Interviewer: The target is a phage head-tail joining protein from Lactobacillales: MATFFVERYAEVGLNRLKEPIYQWQRDSDPVNGWFDMLTGDEASSTNSFIAESSHIFVTEDVTLDVSSQCRLYNNKSGLTFEITYVDNPVELDHHLEIYCKRVV

The starting minibinder is: GERVVEVRPLYWGGPPSQARHYRVEVEPEGSDDPAARRIVVLVDRDAPSAPELVERVRAKGDFTVYEIDEPLRSPEEARALMRELLRQ

Computed backbone of the complex, before any changes:
């Protein structure tokens, strides 16, 4: 079991030139699930976002408001992962498969 | 006939490295229309998750499920089994 926090890139205000200021905002509630490296079989996927991914996060929180515009933060390791694709496999509404890759 | 387009493990309620089930996408031969594709779920009958997975897939009504007796060890084995099933 691993715990992650979703981060969202959101407008938080304007600078003095009336240009938007964007910052990553971290959700306060954690998300629990299973996190692992992909085995390489996904590189043959017809979905290029899945094919470029290095890791997968599996969570049973099927109502989680998350998308490829978000990223995942692990507060124990300090590592951040960019979400590449979110799947509800077979539309079963049982779990989410969140494909991601490490932010360098 | 039909051909296999993609095989992915279906990660269910546990470590992804321990996946027992597979999601397979198939299409008519000669088609490049994504709308003609259909989803087949291969379920390891001996997995603890199998009864719930089968129930949920059948409740959706739009997907084919095969319960398998011999565990699949890889996506390659799932692909080979799916090709055999399509010949029948």
């Amino acid at each position: 079991m691993a715990t992650f926090f979703v981060e969202r890139y959101a407008e938080v205000g304007l600078n003095r030139l009336k240009e938007p200021i964007y910052q990553w905002q971290r959700d306060s509630d954690p998300v629990n699930g299973w996190f692992d490296m992909l085995t390489g079989d996904e590189a043959s996927s017809t979905n290029s976002f899945i094919a470029e991914s290095s890791h997968i996060f599996v969570t049973e929180d099927v109502t989680l408001d998350v998308s490829s515009q978000c990223r995942l933060y692990n507060n124990k390791s300090g590592l951040t992962f960019e979400i590449t694709y979110v799947d509800n496999p077979v539309e079963l509404d049982h779990h989410l498969e969140i494909y991601c890759k490490r932010v360098v | 006939g039909e051909r296999v387009v993609e095989v992915r493990p279906l990660y269910w309620g546990g470590p992804p490295s321990q996946a027992r089930h597979y999601r397979v996408e198939v299409e008519p031969e000669g088609s490049d229309d994504p709308a003609a594709r259909r989803i087949v779920v291969l379920v390891d009958r001996d997995a603890p998750s199998a009864p719930e997975l089968v129930e949920r897939v059948r409740a959706k009504g739009d997907f084919t499920v095969y319960e398998i007796d011999e565990p699949l060890r890889s996506p390659e084995e799932a692909r080979a089994l799916m090709r055999e099933l399509l010949r029948q």

Designer: All structures and binding changes here are computed predictions, unconfirmed by measurement.

Interviewer: What is the expected effect of proline in place of the binder's Tyr11?

Designer: Tyr11 hydrogen-bonds to target Glu42, rests against Ile56, Val58 and Glu97, and bonds through its backbone to His95 and Glu97. The mutation is expected to diminish binding greatly. No reliable pose emerges; proline may not suit the loop as it stands.

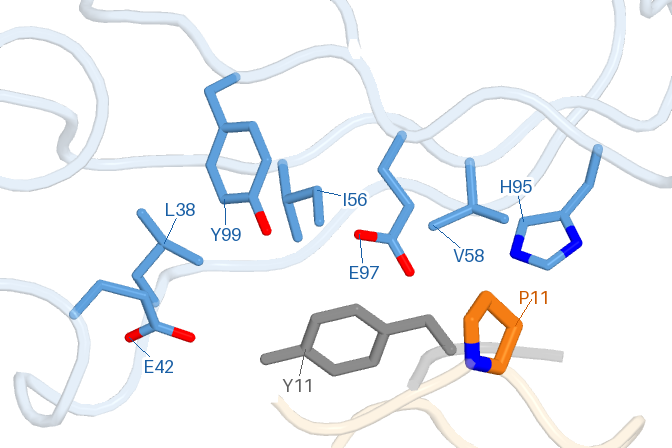
Proline (orange) in place of Tyr11 (gray), overlaid on the earlier pose, with target Glu42, Ile56, Val58, His95 and Glu97 (blue). The close-ups each come from a single predicted structure, whose polar contacts are dashed; some don't hold up in repeat predictions, and the text doesn't count them.

Interviewer: Is a variant with glutamine in place of Trp12 and tyrosine in place of Pro16 predicted to bind better?

Designer: Trp12 lies against target His94 and His95, Pro16 against Asp36 and Ile56. No, predicted far worse, with no dependable pose. Losing the aromatic ring or loosening the loop could each be responsible.

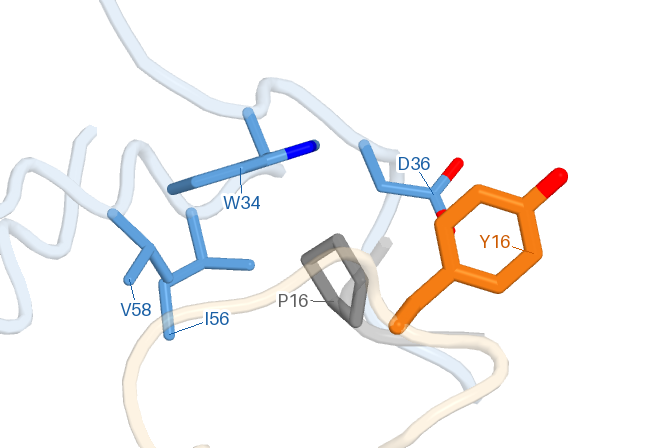
Tyrosine in place of Pro16, with target Trp34, Asp36, Ile56 and Val58.

Interviewer: Take aspartate in place of Tyr11, leucine in place of Val57, arginine in place of Lys60 and tyrosine in place of Phe63. Weaker or stronger?

Designer: Beyond Tyr11's contacts, Val57 touches target Leu92, Lys60 engages Glu91 through Asp93, and Phe63 meets Val90. Much weaker, the prediction suggests. Placement is uncertain, but target Glu42 and Glu97 might repel the aspartate.

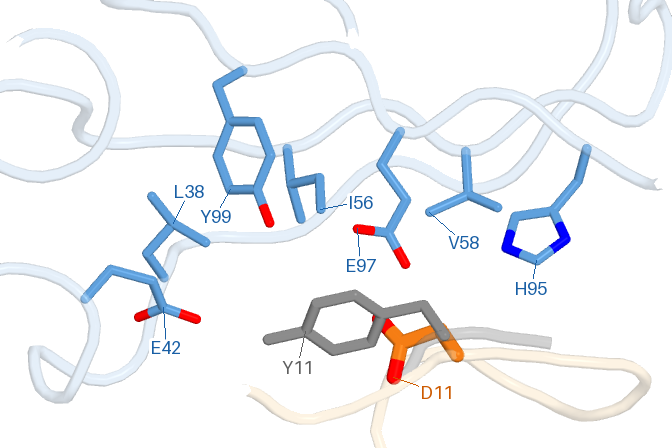
Aspartate in place of Tyr11, overlaid on the earlier pose, with target Glu42, Ile56, Val58 and Glu97.

Interviewer: Choose one label for glutamine in place of Arg56 plus methionine in place of Phe63: beneficial, detrimental or neutral.

Designer: Arg56 hydrogen-bonds to the target backbone at Leu92 and Asp93 and leans on His94; Phe63 touches Val90. Predicted strongly detrimental. The binder finds no clear position, perhaps because glutamine lacks arginine's reach and charge, though methionine may contribute.

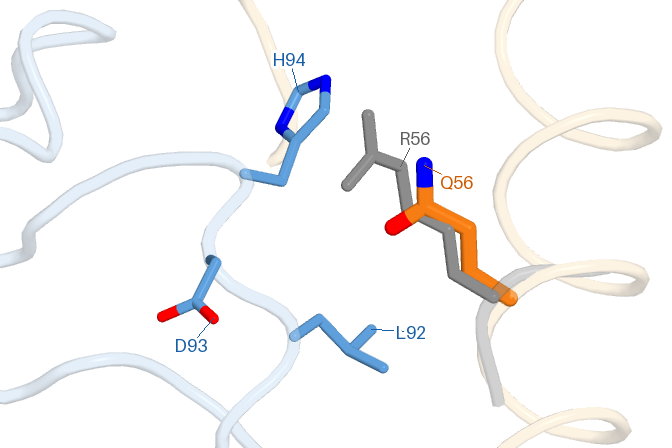
Glutamine in place of Arg56, with target Leu92, Asp93 and His94.

Interviewer: What happens with alanine in place of Glu29?

Designer: This loop residue has no lasting target contact. Predicted binding is roughly unchanged. Alanine makes none either, which probably explains it.

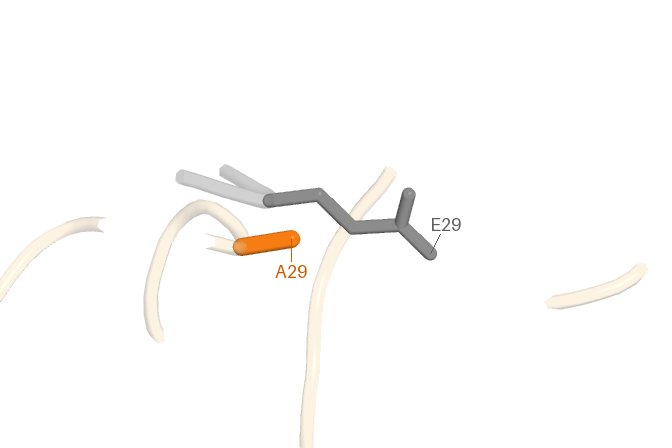
Alanine in place of Glu29, with no target residue close enough to draw.

Interviewer: Does tyrosine in place of Glu76 make the binder stickier?

Designer: Glu76, on the second helix, sits near the target's similarly charged Asp41. No, about equally sticky in the model. Tyrosine only grazes Asp41, and removing the charge this way apparently gains little.

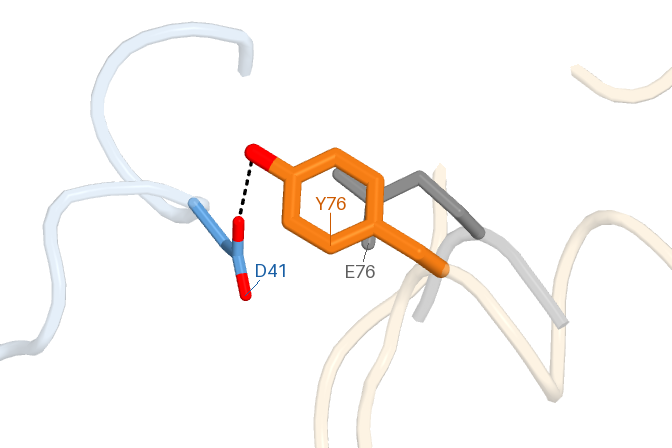
Tyrosine in place of Glu76, with target Asp41.

Interviewer: What should we expect from tyrosine in place of Leu53 and leucine in place of Pro75?

Designer: Leu53, on the first helix, brushes target Leu92; Pro75, on the second, rests on Asp41. Expect diminished binding. Either larger side chain might fit poorly, but there is no trustworthy pose to tell.

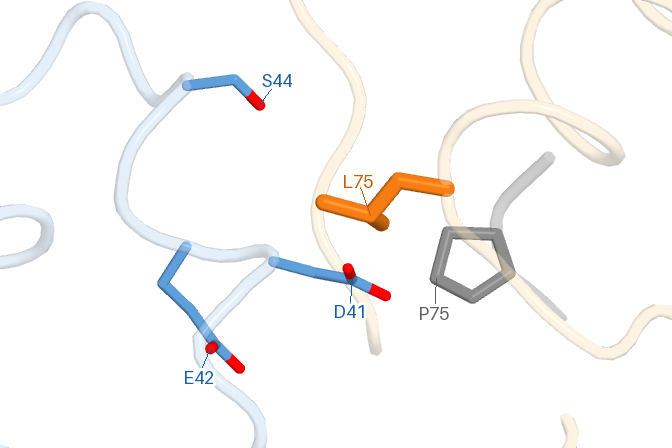
Leucine in place of Pro75, with target Asp41, Glu42 and Ser44.

Interviewer: Do isoleucine in place of Gly14 and isoleucine in place of Arg56 give a better binder?

Designer: The loop's Gly14 skims target Trp34, while Arg56 holds Leu92 through His94. No, predicted worse, without a settled pose. Isoleucine cannot reproduce arginine's side-chain hydrogen bonds, a possible cause alongside losing glycine's flexibility.

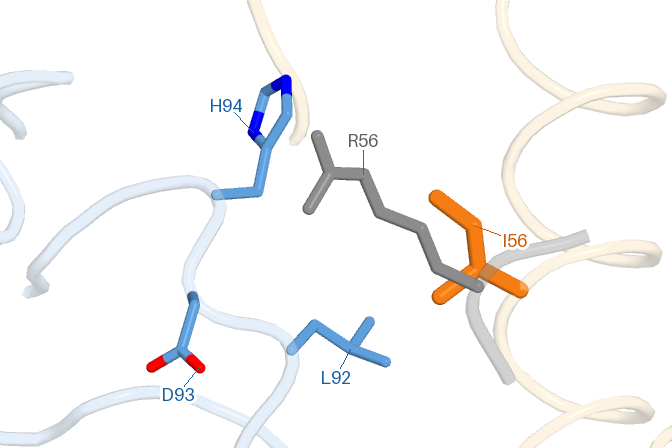
Isoleucine in place of Arg56, with target Leu92, Asp93 and His94.

Interviewer: With alanine in place of Val7 and tyrosine in place of Trp12, is it a weaker or stronger partner?

Designer: Val7, on the first strand, has no stable contact; Trp12 meets target His94 and His95. Stronger, it appears from the model, so this variant replaces the starting design as the baseline. Tyr12 keeps both histidines and adds Leu92. Binder Arg8 gains a salt bridge to target Glu97 and binder Leu10 reaches Pro89, though Arg56 loses its bond to Leu92. The smaller ring may seat the loop better, but neither mutation is isolated.

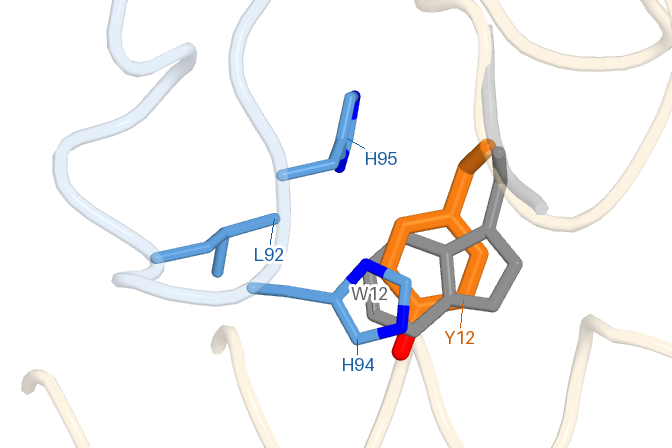
Tyrosine in place of Trp12, with target Leu92, His94 and His95.

Interviewer: How would you label aspartate in place of each of Glu6, Ala47 and Glu52, plus glycine in place of Ile39?

Designer: Glu6, on the first strand, hydrogen-bonds to target Ser45 and Thr46. Glu52 grazes target His94; the others lack steady contacts. Predicted detrimental, with uncertain placement. Asp6 may be too short for those bonds, or glycine may destabilize the third strand.

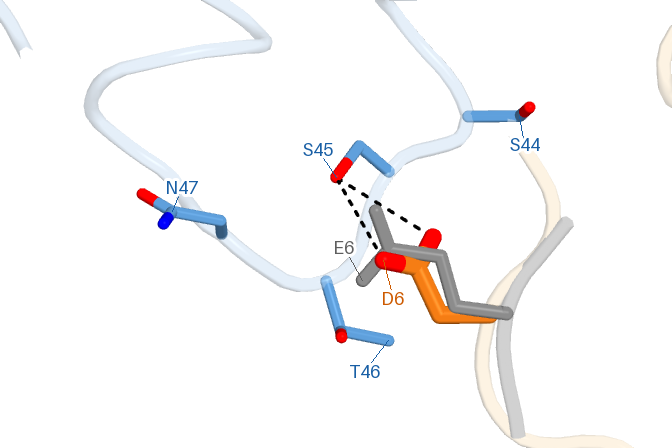
Aspartate in place of Glu6, with target Ser44, Ser45, Thr46 and Asn47.

Interviewer: What if we go with alanine in place of Ser17?

Designer: This loop serine only brushes target Asp36. Nothing much changes in predicted binding. Alanine brushes it too, so the hydroxyl seems dispensable here.

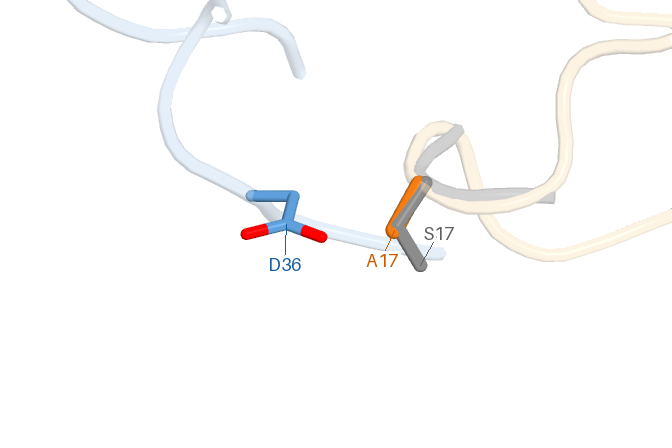
Alanine in place of Ser17, with target Asp36.

Interviewer: Does proline in place of Tyr11 make the current baseline stickier?

Designer: Tyr11 still contacts target Glu42, Ile56, Val58, His95 and Glu97. Yes, predicted stickier, and it is carried forward. Pro11 keeps only the backbone bond to His95. Binder Glu6 gains a bond to target Thr46's backbone, Pro16 reaches target Val58, and Ser17's backbone bonds to target Asp36, while Arg8 leaves target Ile50 and Tyr12 leaves His95. The same mutation fares badly without Ala7 and Tyr12, so proline's rigidity seems to help only in the loop they shape.

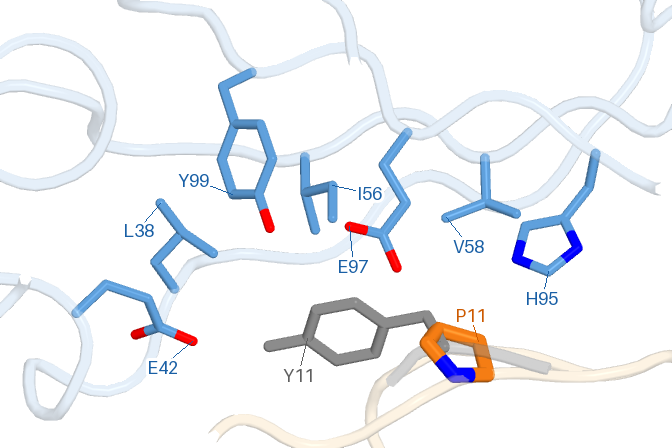
Proline in place of Tyr11, with target Glu42, Ile56, Val58, His95 and Glu97.

Interviewer: What is the expected effect of tryptophan in place of Tyr12 and alanine in place of Asp46?

Designer: Tyr12 sits against target Leu92 and His94; the binder's Asp46, in a loop, touches nothing consistently. Binding is expected to fall sharply, with no reliable pose. Pro11 is paired with Trp12 as in the first variant, suggesting they are incompatible, although Ala46 could matter.

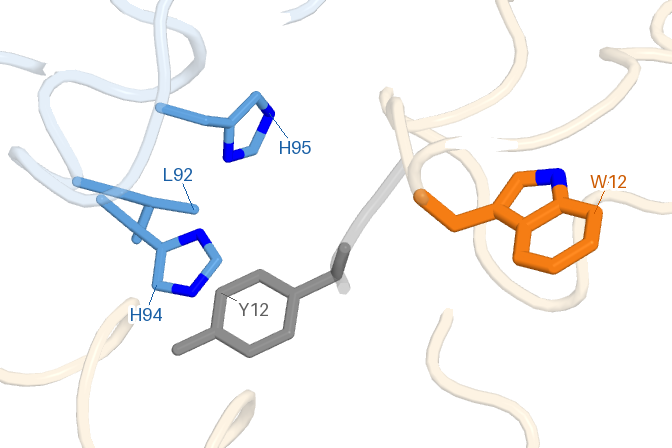
Tryptophan in place of Tyr12, overlaid on the earlier pose, with target Leu92, His94 and His95.

Interviewer: Is binding predicted to be better with tyrosine in place of both Pro9 and Leu10, leucine in place of Gly14 and serine in place of Arg56?

Designer: Pro9 and Gly14 skim target Glu97 and Trp34, respectively. Leu10 meets target Pro89 and Val90, and Arg56 holds Leu92 and His94. No, predicted far worse, with no convincing placement. A crowded loop or the missing arginine could explain it.

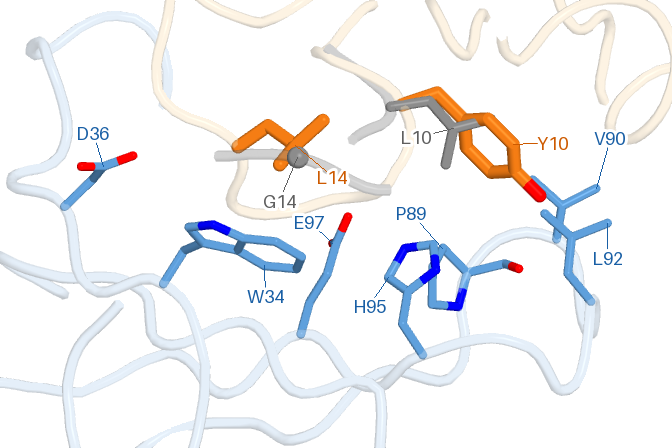
Tyrosine in place of Leu10 and leucine in place of Gly14, overlaid on the earlier pose, with target Trp34, Pro89 and Val90.

Interviewer: Is the variant with lysine in place of Glu76 weaker or stronger?

Designer: Glu76 still lies near target Asp41. Stronger, by the prediction, and lysine joins the baseline. It forms no lasting contact. Since uncharged tyrosine makes little difference on the earlier baseline, longer-range attraction to this acidic patch may matter beyond relieving repulsion.

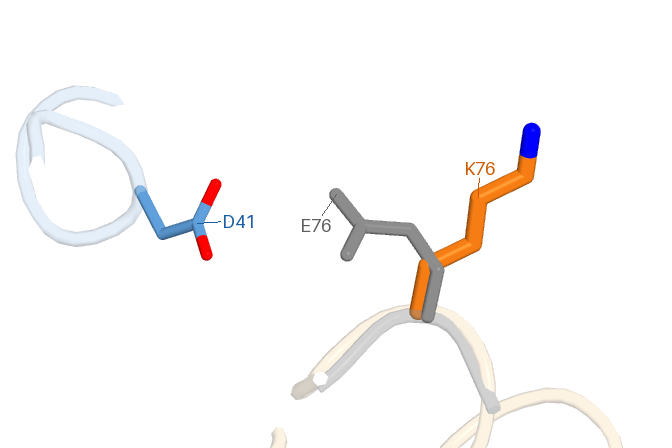
Lysine in place of Glu76, with target Asp41.

Interviewer: Which label fits valine in place of Arg23, aspartate in place of Glu52, arginine in place of Asp62 and alanine in place of Phe63?

Designer: Arg23, on the second strand, touches target Val90, pairs with Glu97 and hydrogen-bonds to Tyr99. Glu52 grazes target His94, Asp62 has no steady partner, and Phe63 covers target Val90 and Glu91. Predicted beneficial, so all four are kept. Arg62, in a loop, lies against Glu91 and forms a salt bridge with it. Val23 retains Val90, Ala63 scarcely reaches it, and Asp52 disengages. Binder Pro11 gains target Val58, while Arg8 loses Glu97 and Tyr99, and Leu10 loses Val90. The new charge pair may outweigh the losses, but no mutation can take sole credit.

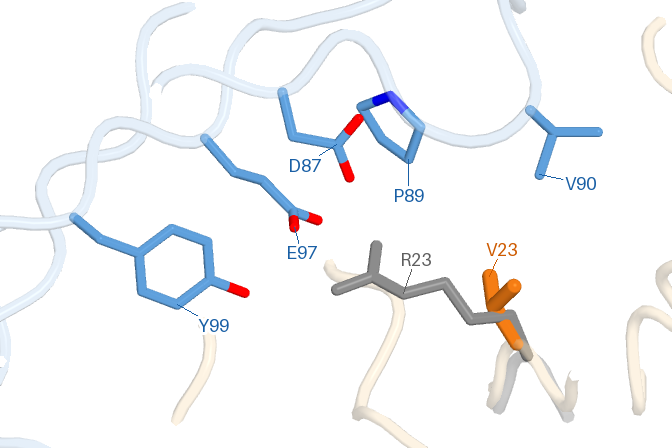
Valine in place of Arg23, with target Val90, Glu97 and Tyr99.

Interviewer: Which design is best overall?

Designer: That last variant, with a confidently modelled interface and far better predicted binding than the start: GERVVEARPLPYGGPPSQARHYVVEVEPEGSDDPAARRIVVLVDRDAPSAPDLVERVRAKGRATVYEIDEPLRSPKEARALMRELLRQ

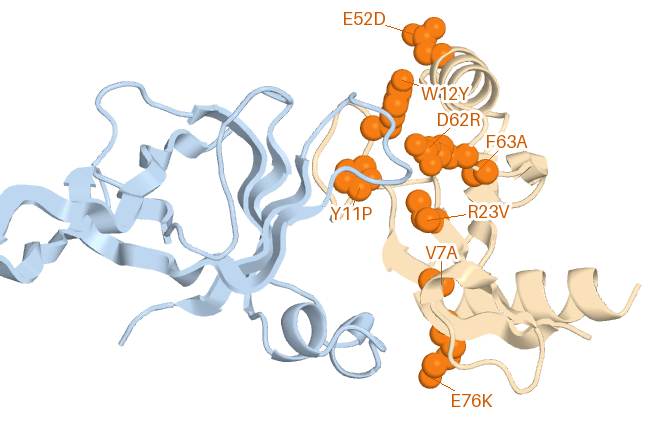
The final complex, with the target pale blue, the binder pale orange and side chains differing from the start as orange spheres.

Interviewer: What does this target want from a binder?

Designer: The predictions favor a proline-rich loop against its largely nonpolar surface: binder Leu10 on target Pro89, Pro11 on Val58 and Glu97 with a backbone bond to His95, Tyr12 on His94, Pro15 on Trp34, and Pro16 on Asp36, Ile56 and Val58.

They also favor positive side chains facing the target's acids: binder Arg8 with Asp87, Lys60 with Asp93, Arg62 with Glu91, and lysine at 76 even without direct contact. Binder Glu6 supplies hydrogen bonds to target Ser45 and Thr46, while binder valines 23 and 57 cover target Val90 and Leu92.

They argue against tryptophan beside Pro11 and, less certainly because those mutations come in groups, against replacing Arg56, shortening Glu6 or enlarging Gly14. Proline at 11 is favored only in the company of Ala7 and Tyr12, so judge that loop as a whole.